User: The target is a Staphylococcus metalloregulator, an ArsR/SmtB family transcription factor.

Target sequence: MYYMYEDFADNILLIGHKTRLTMLIELSSGISLPAGELAKLAGVKPQTASEHLSKLVEANLISVNTWGRHRYYKIDNDKVVDAINALSVISPPMSSKSLKETTKKEKLSY

Starting antibody Fv, numbered sequentially along each chain: VH: QVQLQESGPGLVKPSQTLSLTCSFSGFSDSNVGIYDGWIRQPSGKGLEWLAHITHLGSTHYNPSLKSRLTISKDTSKNQVSLKITSVTAADTAVYFCARTTRSYEFRESWGQGTLVTVSS VL: DIQMTQSTSSLSASVGDRVTITCRASQSIDGDLNWYQQKPGKAVKLLIYWADSLASGVPSRFSGSGSGTDYTLTISSLQQEDFATYFCQQYEISPLTFGQGTKLEIK

The predicted pose of the binder on its target:
């Protein structure tokens, strides 16, 4: 019990990154998406997307399955979507200014 | 709580562009897990998913029709629109819009559908 | 693309019967399956999501089960209002695809 907050803090840091948050929001439909599509949606190179996706999988925030020759990612746990929604409700409407401030907090937490 | 209503032309001539609008009323949802989609059903046949648009506005299309489809949303009007170019008789169907909301209370709502006939 | 097959297109039953409708996916879909009820002139209604989760406001006589490629919708005691067409849909991988439907008719 007394160390639950370290795992909780680590998950907050993972969710708060611009690229990972964008991917998590796009996965919030519950539909599986391949790494290449997630890279395009997040505006990053495929290798960068794969590195972020690996971090999310390791933290059990998303899962990965293989379909044919491609890896697909999805959010299995609806509580992940609910957590992102709760954070969205308490934050200012998404704007370039608000997004920049969130990214600053992430950087300071490293 | 959310109610959906399709609006369409009823009759469209071959080779023209079919334009459909889905209007949302009732509670406005800002859930990040929302996606809005279009589904059609030709007479006496099954349901065919056409497209959906996500909370962030990313678009996803049925590959069999992708070059002819455009989905868009106008959040100021609470509307989601679909355009299908170069229509033929094969595009005659009832068209449905639907909203899926992923939250503590998982929900999906469909409109009643609107018939579009493609005929000379 | 993942094809969804409902091998029975029409099914006749009486009020009070237990009815089972089946759906088969061409590939494993990891339980990412919905069941829908369609009546003429009405909005399509979500019954079951994630293969076995009952949607809000749906009577408990409806249940879903299955895994991998094989899924079932069960109505434990058929009621007059359950006369409809039932569709399965997978949402594991785009494009989203539906079964062709099973029309449930009352004897």
């Amino acid at each position: 019990m007394y160390y639950m907050y370290e795992d909780f803090a680590d998950n907050i840091l993972l969710i708060g990154h611009k690229t990972r948050l964008t991917m998590l929001i796009e996965l919030s439909s519950g539909i599986s998406l391949p790494a290449g599509e997630l890279a395009k949606l997040a505006g990053v190179k495929p290798q960068t997307a794969s590195e972020h996706l690996s971090k999310l999988v390791e933290a059990n925030l998303i899962s990965v399955n293989t379909w044919g020759r491609h890896r697909y990612y999805k959010i299995d746990n609806d509580k992940v979507v609910d957590a992102i929604n709760a954070l969205s409700v308490i934050s200012p409407p998404m704007s370039s200014k608000s997004l920049k401030e969130t990214t600053k907090k992430e950087k300071l937490s490293y | 709580q959310v109610q959906l209503q399709e609006s369409g032309p009823g009759l469209v001539k071959p080779s023209q562009t079919l334009s459909l609008t889905c209007s949302f009323s009732g509670f406005s949802d800002s859930n990040v897990g929302i996606y809005d989609g279009w589904i059609r059903q030709p007479s006496g046949k099954g349901l065919e998913w056409l497209a959906h648009i996500t909370h962030l506005g990313s678009t996803h299309y049925n590959p069999s029709l992708k070059s002819r489809l455009t989905i868009s949303k106008d959040t100021s009007k609470n509307q989601v629109s679909l355009k299908i170019t170069s229509v033929t008789a094969a595009d005659t169907a009832v068209y449905f819009c639907a909203r899926t909301t992923r939250s503590y209370e998982f929900r999906e709502s469909w409109g009643q559908g609107t018939l579009v006939t493609v005929s000379s | 693309d993942i094809q969804m097959t409902q091998s029975t297109s029409s099914l006749s039953a009486s009020v009070g019967d237990r009815v089972t409708i089946t759906c088969r996916a061409s590939q494993s879909i990891d339980g990412d399956l919905n069941w829908y009820q369609q009546k003429p002139g009405k909005a399509v209604k979500l019954l079951i999501y994630w293969a076995d989760s009952l949607a809000s406001g749906v009577p408990s006589r409806f249940s879903g089960s299955g895994s991998g490629t094989d899924y079932t919708l069960t109505i434990s005691s058929l009621q007059q209002e359950d006369f409809a067409t039932y569709f399965c849909q997978q949402y594991e991988i785009s494009p989203l695809t539906f079964g062709q439907g099973t029309k449930l008719e009352i004897k």

Advisor: All structures and outcomes here are computed predictions, untested by experiment.

User: Is binding gained or reduced with heavy-chain R102K plus light-chain Y91N?

Advisor: Predicted binding is reduced. In the parent, heavy-chain R102 forms a salt bridge with target D78 and hydrogen-bonds to the I75 backbone, while light-chain Y91 grazes target G30 and I31. The variant has no reliable pose, and neither mutation can be blamed separately.

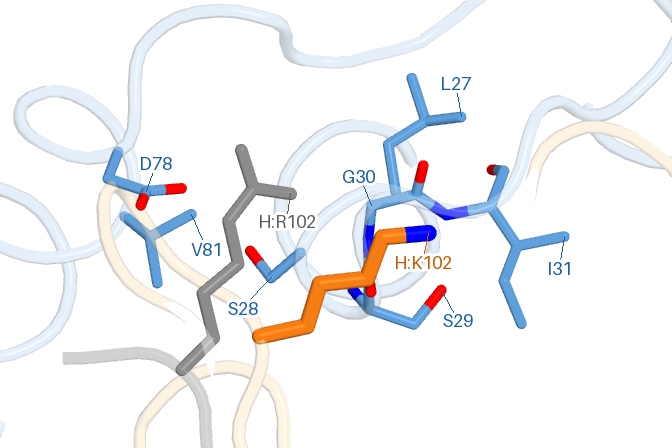
Heavy-chain R102K overlaid on the parent's pose near target G30, D78 and V81, with the old side chain gray, the new orange and target residues blue. These views use one predicted model apiece and draw its polar contacts as dashes; the discussion ignores those that don't recur across predictions.

User: Claim: the light-chain S28T variant and the parent bind about equally. True or false?

Advisor: True, as modelled. Both small hydroxyl side chains only brush target W67, so the extra methyl group seems to add little. The parent stays.

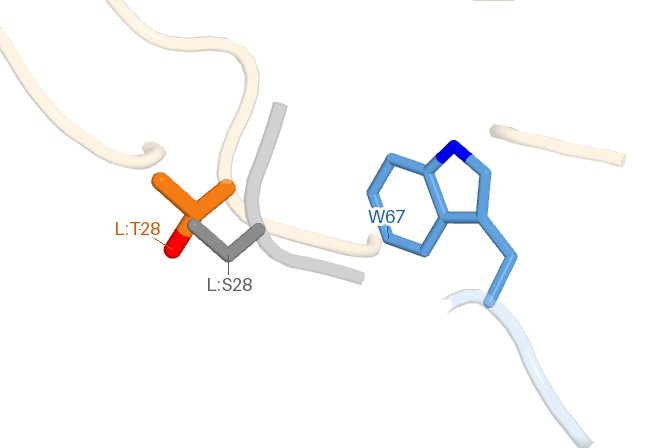
Light-chain S28T beside target W67.

User: Is the light-chain S94Y variant worth pursuing for binding?

Advisor: Yes, it is predicted to bind far better and becomes the parent. Serine in this CDR-L3 position scarcely reaches target I31, whereas tyrosine rests against both I31 and L33. Its ring probably buries hydrophobic loop surface that serine leaves exposed.

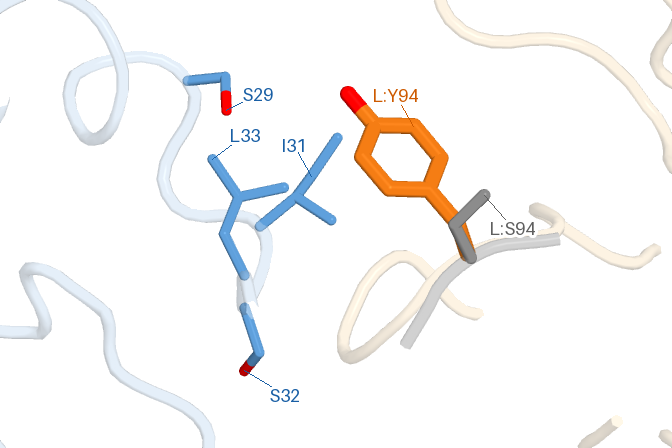
Light-chain S94Y beside target I31, S32 and L33.

User: What does heavy-chain G33A do to binding?

Advisor: It sharply weakens predicted binding. This CDR-H1 glycine lightly touches target S28. The variant cannot be placed confidently, so its contacts offer no explanation.

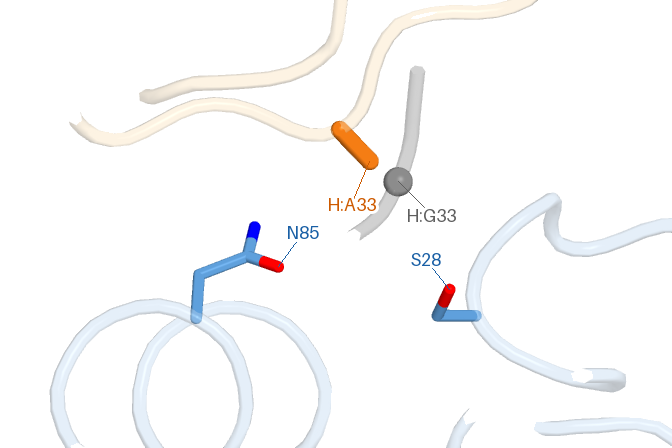
Heavy-chain G33A near target S28 and N85.

User: Should the heavy-chain G33D variant bind worse than the parent?

Advisor: Yes, it is expected to bind far worse. Aspartate adds bulk and charge where glycine skims target S28. That may be hard to accommodate, though there is no dependable pose to show it.

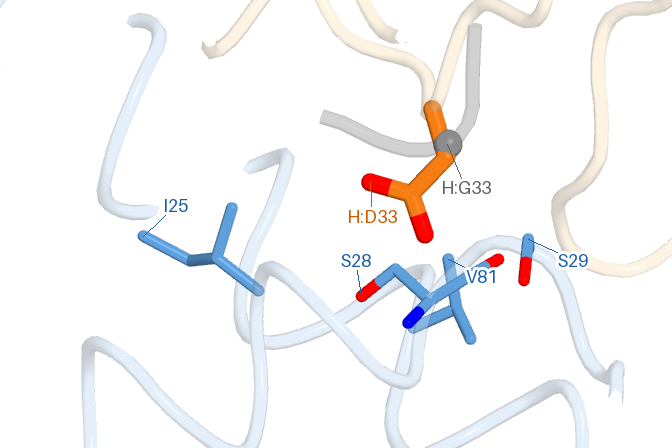
Heavy-chain G33D overlaid on the parent's pose near target I25, S28 and V81.

User: True or false: heavy-chain R102F would boost affinity.

Advisor: False; computed affinity falls steeply. Phenylalanine in this CDR-H3 position lies against target S29, G30, D78 and V81, but the D78 salt bridge and I75 backbone hydrogen bond disappear, and the pose shifts. Packing apparently cannot replace those polar links.

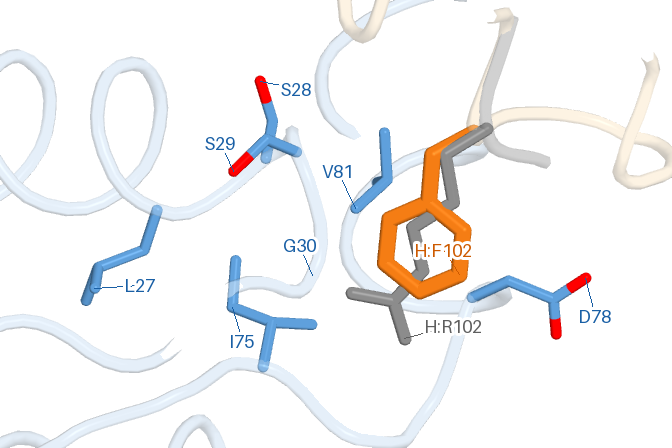
Heavy-chain R102F among target S29, G30, I75, D78 and V81.

User: Is binding gained or reduced with heavy-chain R102L?

Advisor: Greatly reduced, the predictions say. No trustworthy pose emerges, but leucine's side chain can neither pair with target D78 nor donate a hydrogen bond to I75, which plausibly explains the loss.

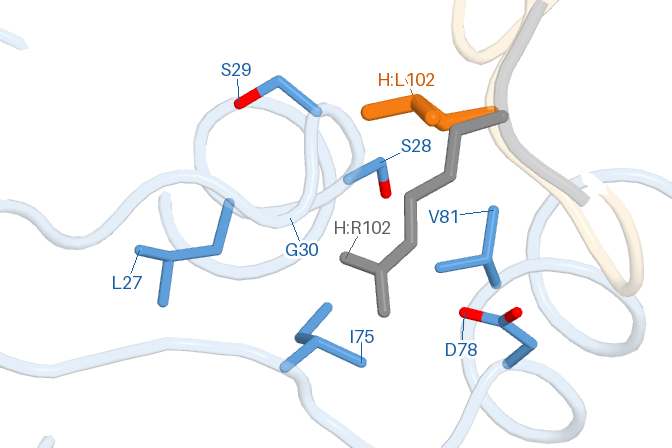
Heavy-chain R102L overlaid on the parent's pose near target I75 and D78.

User: Claim: the heavy-chain V32Y variant binds about as well as the parent. True or false?

Advisor: False; it is predicted to bind far worse. The CDR-H1 valine nestles against I84 and N85 on a target helix, with a backbone hydrogen bond to N85. Tyrosine may be too large here, although its pose is uncertain.

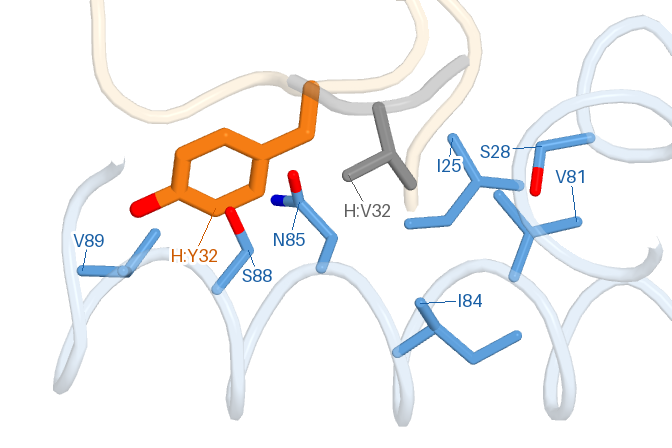
Heavy-chain V32Y overlaid on the parent's pose near target I25, I84 and N85.

User: Is the light-chain E92F variant worth pursuing?

Advisor: Yes, its modelled binding is better, and it becomes the parent. This CDR-L3 position gives up a salt bridge with target K74, keeps its backbone hydrogen bonds with S32, and now contacts N65 as well as W67 and K74. Elsewhere, heavy-chain S103 gains a hydrogen bond to target D82 and contact with N85. Aromatic packing on the target's strands, perhaps helped by those additions, seems to outweigh the lost charge pair.

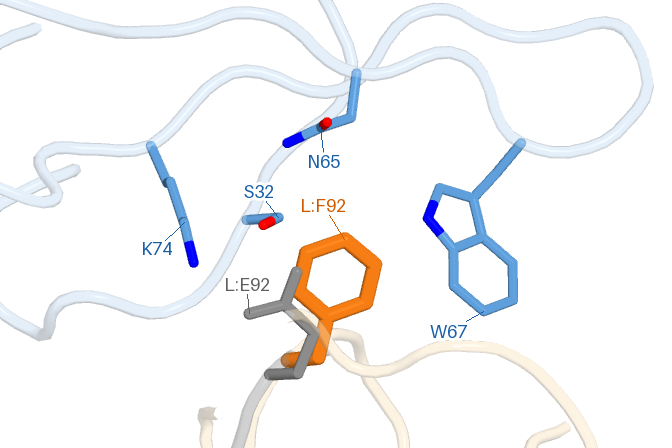
Light-chain E92F beside target S32, N65, W67 and K74.

User: What do heavy-chain R102K and S103L together do to binding?

Advisor: They weaken predicted binding. Lysine preserves the salt bridge with target D78, while leucine stays against N85 but loses serine's hydrogen bond to D82. Target W67 also trades contact with light-chain I93 for light-chain S28. The missing hydrogen bond may matter, but neither mutation is isolated.

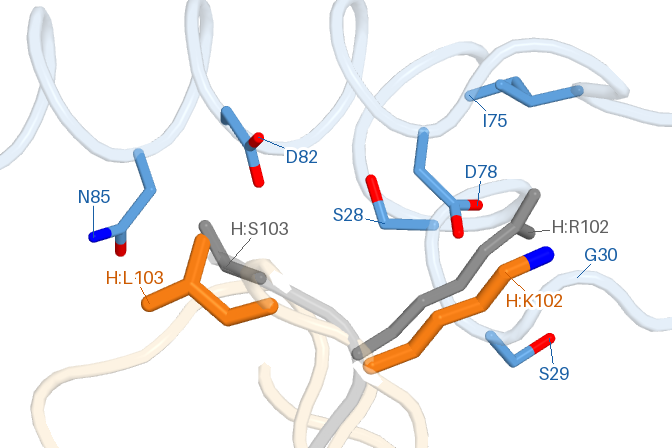
Heavy-chain R102K and S103L near target D78, D82 and N85.

User: Should heavy-chain G33A bind worse than the parent, now that light-chain E92F is present?

Advisor: Yes, it is again predicted to bind far worse. Glycine grazes target S28 and V81, while alanine holds no stable contact and the pose moves. Heavy-chain I34 gains contact with target S29, but heavy-chain N31 leaves target N85, and heavy-chain V32 loses its packing against target I84 and backbone hydrogen bond to N85. In this background, the methyl group appears to unsettle CDR-H1.

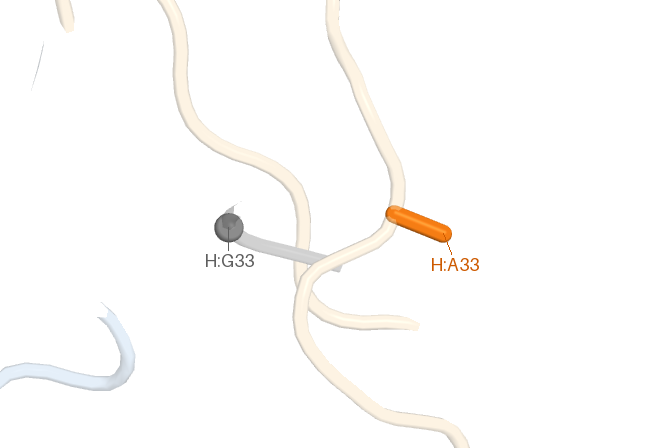
Heavy-chain G33A with the parent overlaid on the variant's pose and no target residue close enough to draw.

User: True or false: light-chain I93D would boost affinity.

Advisor: False; expected affinity drops sharply. This CDR-L3 isoleucine leans on target W67 and Y72. The variant's pose is unresolved, but a short, charged side chain probably suits that aromatic patch poorly.

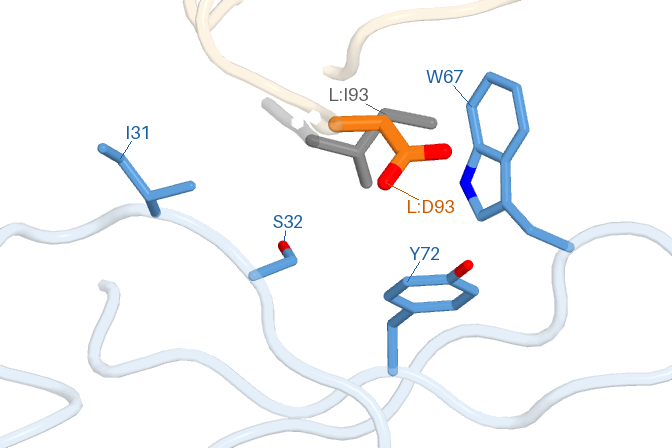
Light-chain I93D overlaid on the parent's pose near target W67 and Y72.

User: Is binding gained or reduced with heavy-chain V32I plus H60R?

Advisor: Reduced, as computed. Isoleucine retains valine's contacts with target I25, I84 and N85. In CDR-H2, histidine hardly reaches target L33 and E37, whereas arginine forms a salt bridge with E37. However, heavy-chain N31 loses contact with target N85, and light-chain I93 with target W67. A new salt bridge does not guarantee improvement.

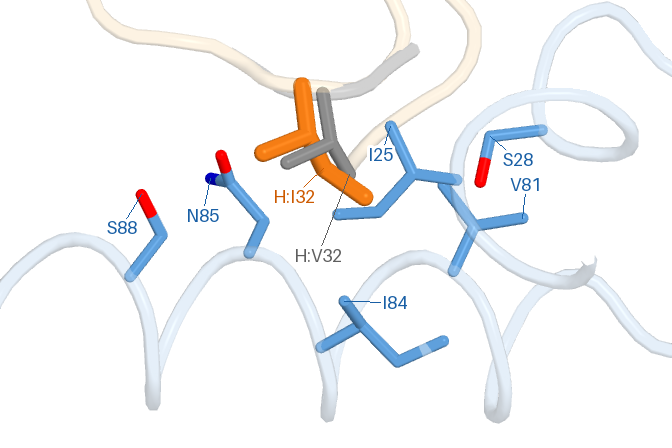
Heavy-chain V32I near target I25, I84 and N85.

User: Claim: with heavy-chain V32I alone, variant and parent bind about equally. True or false?

Advisor: True, according to the predictions, so the parent stays. Isoleucine again keeps valine's contacts, and heavy-chain N31 again leaves target N85. This points to H60R as the liability in the pair, though the contacts do not clearly show why.

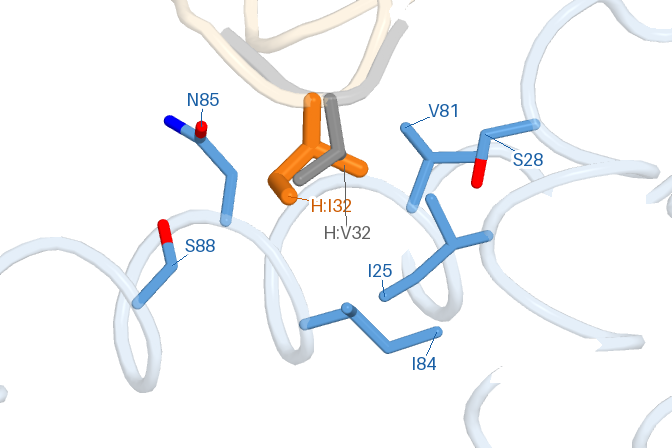
Heavy-chain V32I among target I25, V81, I84 and N85.

User: Is the light-chain G31D variant worth pursuing?

Advisor: Not for binding, which is predicted to stay about level. Neither residue at this CDR-L1 position makes lasting contact with the target, so the added charge probably has little to act on.

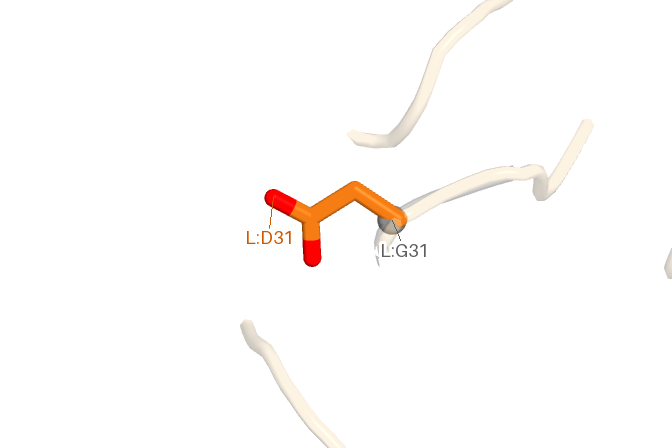
Light-chain G31D, with no target residue near enough to draw.

User: What do heavy-chain G33A and H55Y together do to binding?

Advisor: They strengthen predicted binding, and this variant becomes the parent. Alanine brushes target S28 and V81 as glycine does, and the CDR-H2 tyrosine, like histidine, only grazes target I25. Light-chain D30 no longer sits near the like-charged target D76, possibly easing repulsion, while light-chain I93 loses contact with target W67. Because G33A alone fares far worse on the same parent, H55Y appears to compensate, but the local contacts do not explain how, and H55Y is not tried alone.

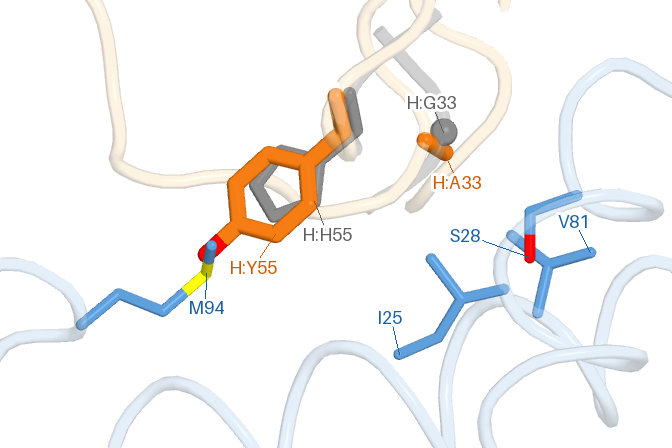
Heavy-chain G33A and H55Y near target I25, S28 and V81.

User: Which design is best overall?

Advisor: The one carrying light-chain S94Y and E92F with heavy-chain G33A and H55Y. It is predicted to bind far better than the starting antibody, with a confidently modelled interface.

Its sequence: VH: QVQLQESGPGLVKPSQTLSLTCSFSGFSDSNVAIYDGWIRQPSGKGLEWLAHITYLGSTHYNPSLKSRLTISKDTSKNQVSLKITSVTAADTAVYFCARTTRSYEFRESWGQGTLVTVSS VL: DIQMTQSTSSLSASVGDRVTITCRASQSIDGDLNWYQQKPGKAVKLLIYWADSLASGVPSRFSGSGSGTDYTLTISSLQQEDFATYFCQQYFIYPLTFGQGTKLEIK

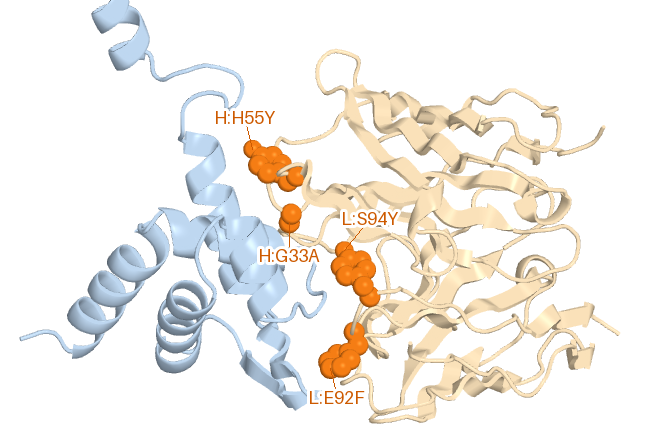
The whole final complex, with the target pale blue, the antibody pale orange and side chains that differ from the start as orange spheres.

User: What does this target want from a binder?

Advisor: The predictions favor a hydrophobic CDR-L3: aromatic light-chain Y94 against target I31 and L33, aromatic light-chain F92 against target W67, and nonpolar light-chain I93 against target Y72. Acidic light-chain D30 and D32 pair with target K74, though neither is varied.

On the heavy chain, they favor arginine at 102 for target D78 and the I75 backbone, and valine or isoleucine at 32 for target I84 and N85. Heavy-chain T54 and S58 hydrogen-bond to target E26, and heavy-chain Y104 to target D82, but these positions are also not varied.

The predictions argue against nonpolar replacements for heavy-chain R102, tyrosine at heavy-chain 32, and aspartate at heavy-chain 33 or light-chain 93. Heavy-chain R102K and H60R appear only in paired variants that fare worse. At heavy-chain 33, they favor glycine unless alanine comes with H55Y.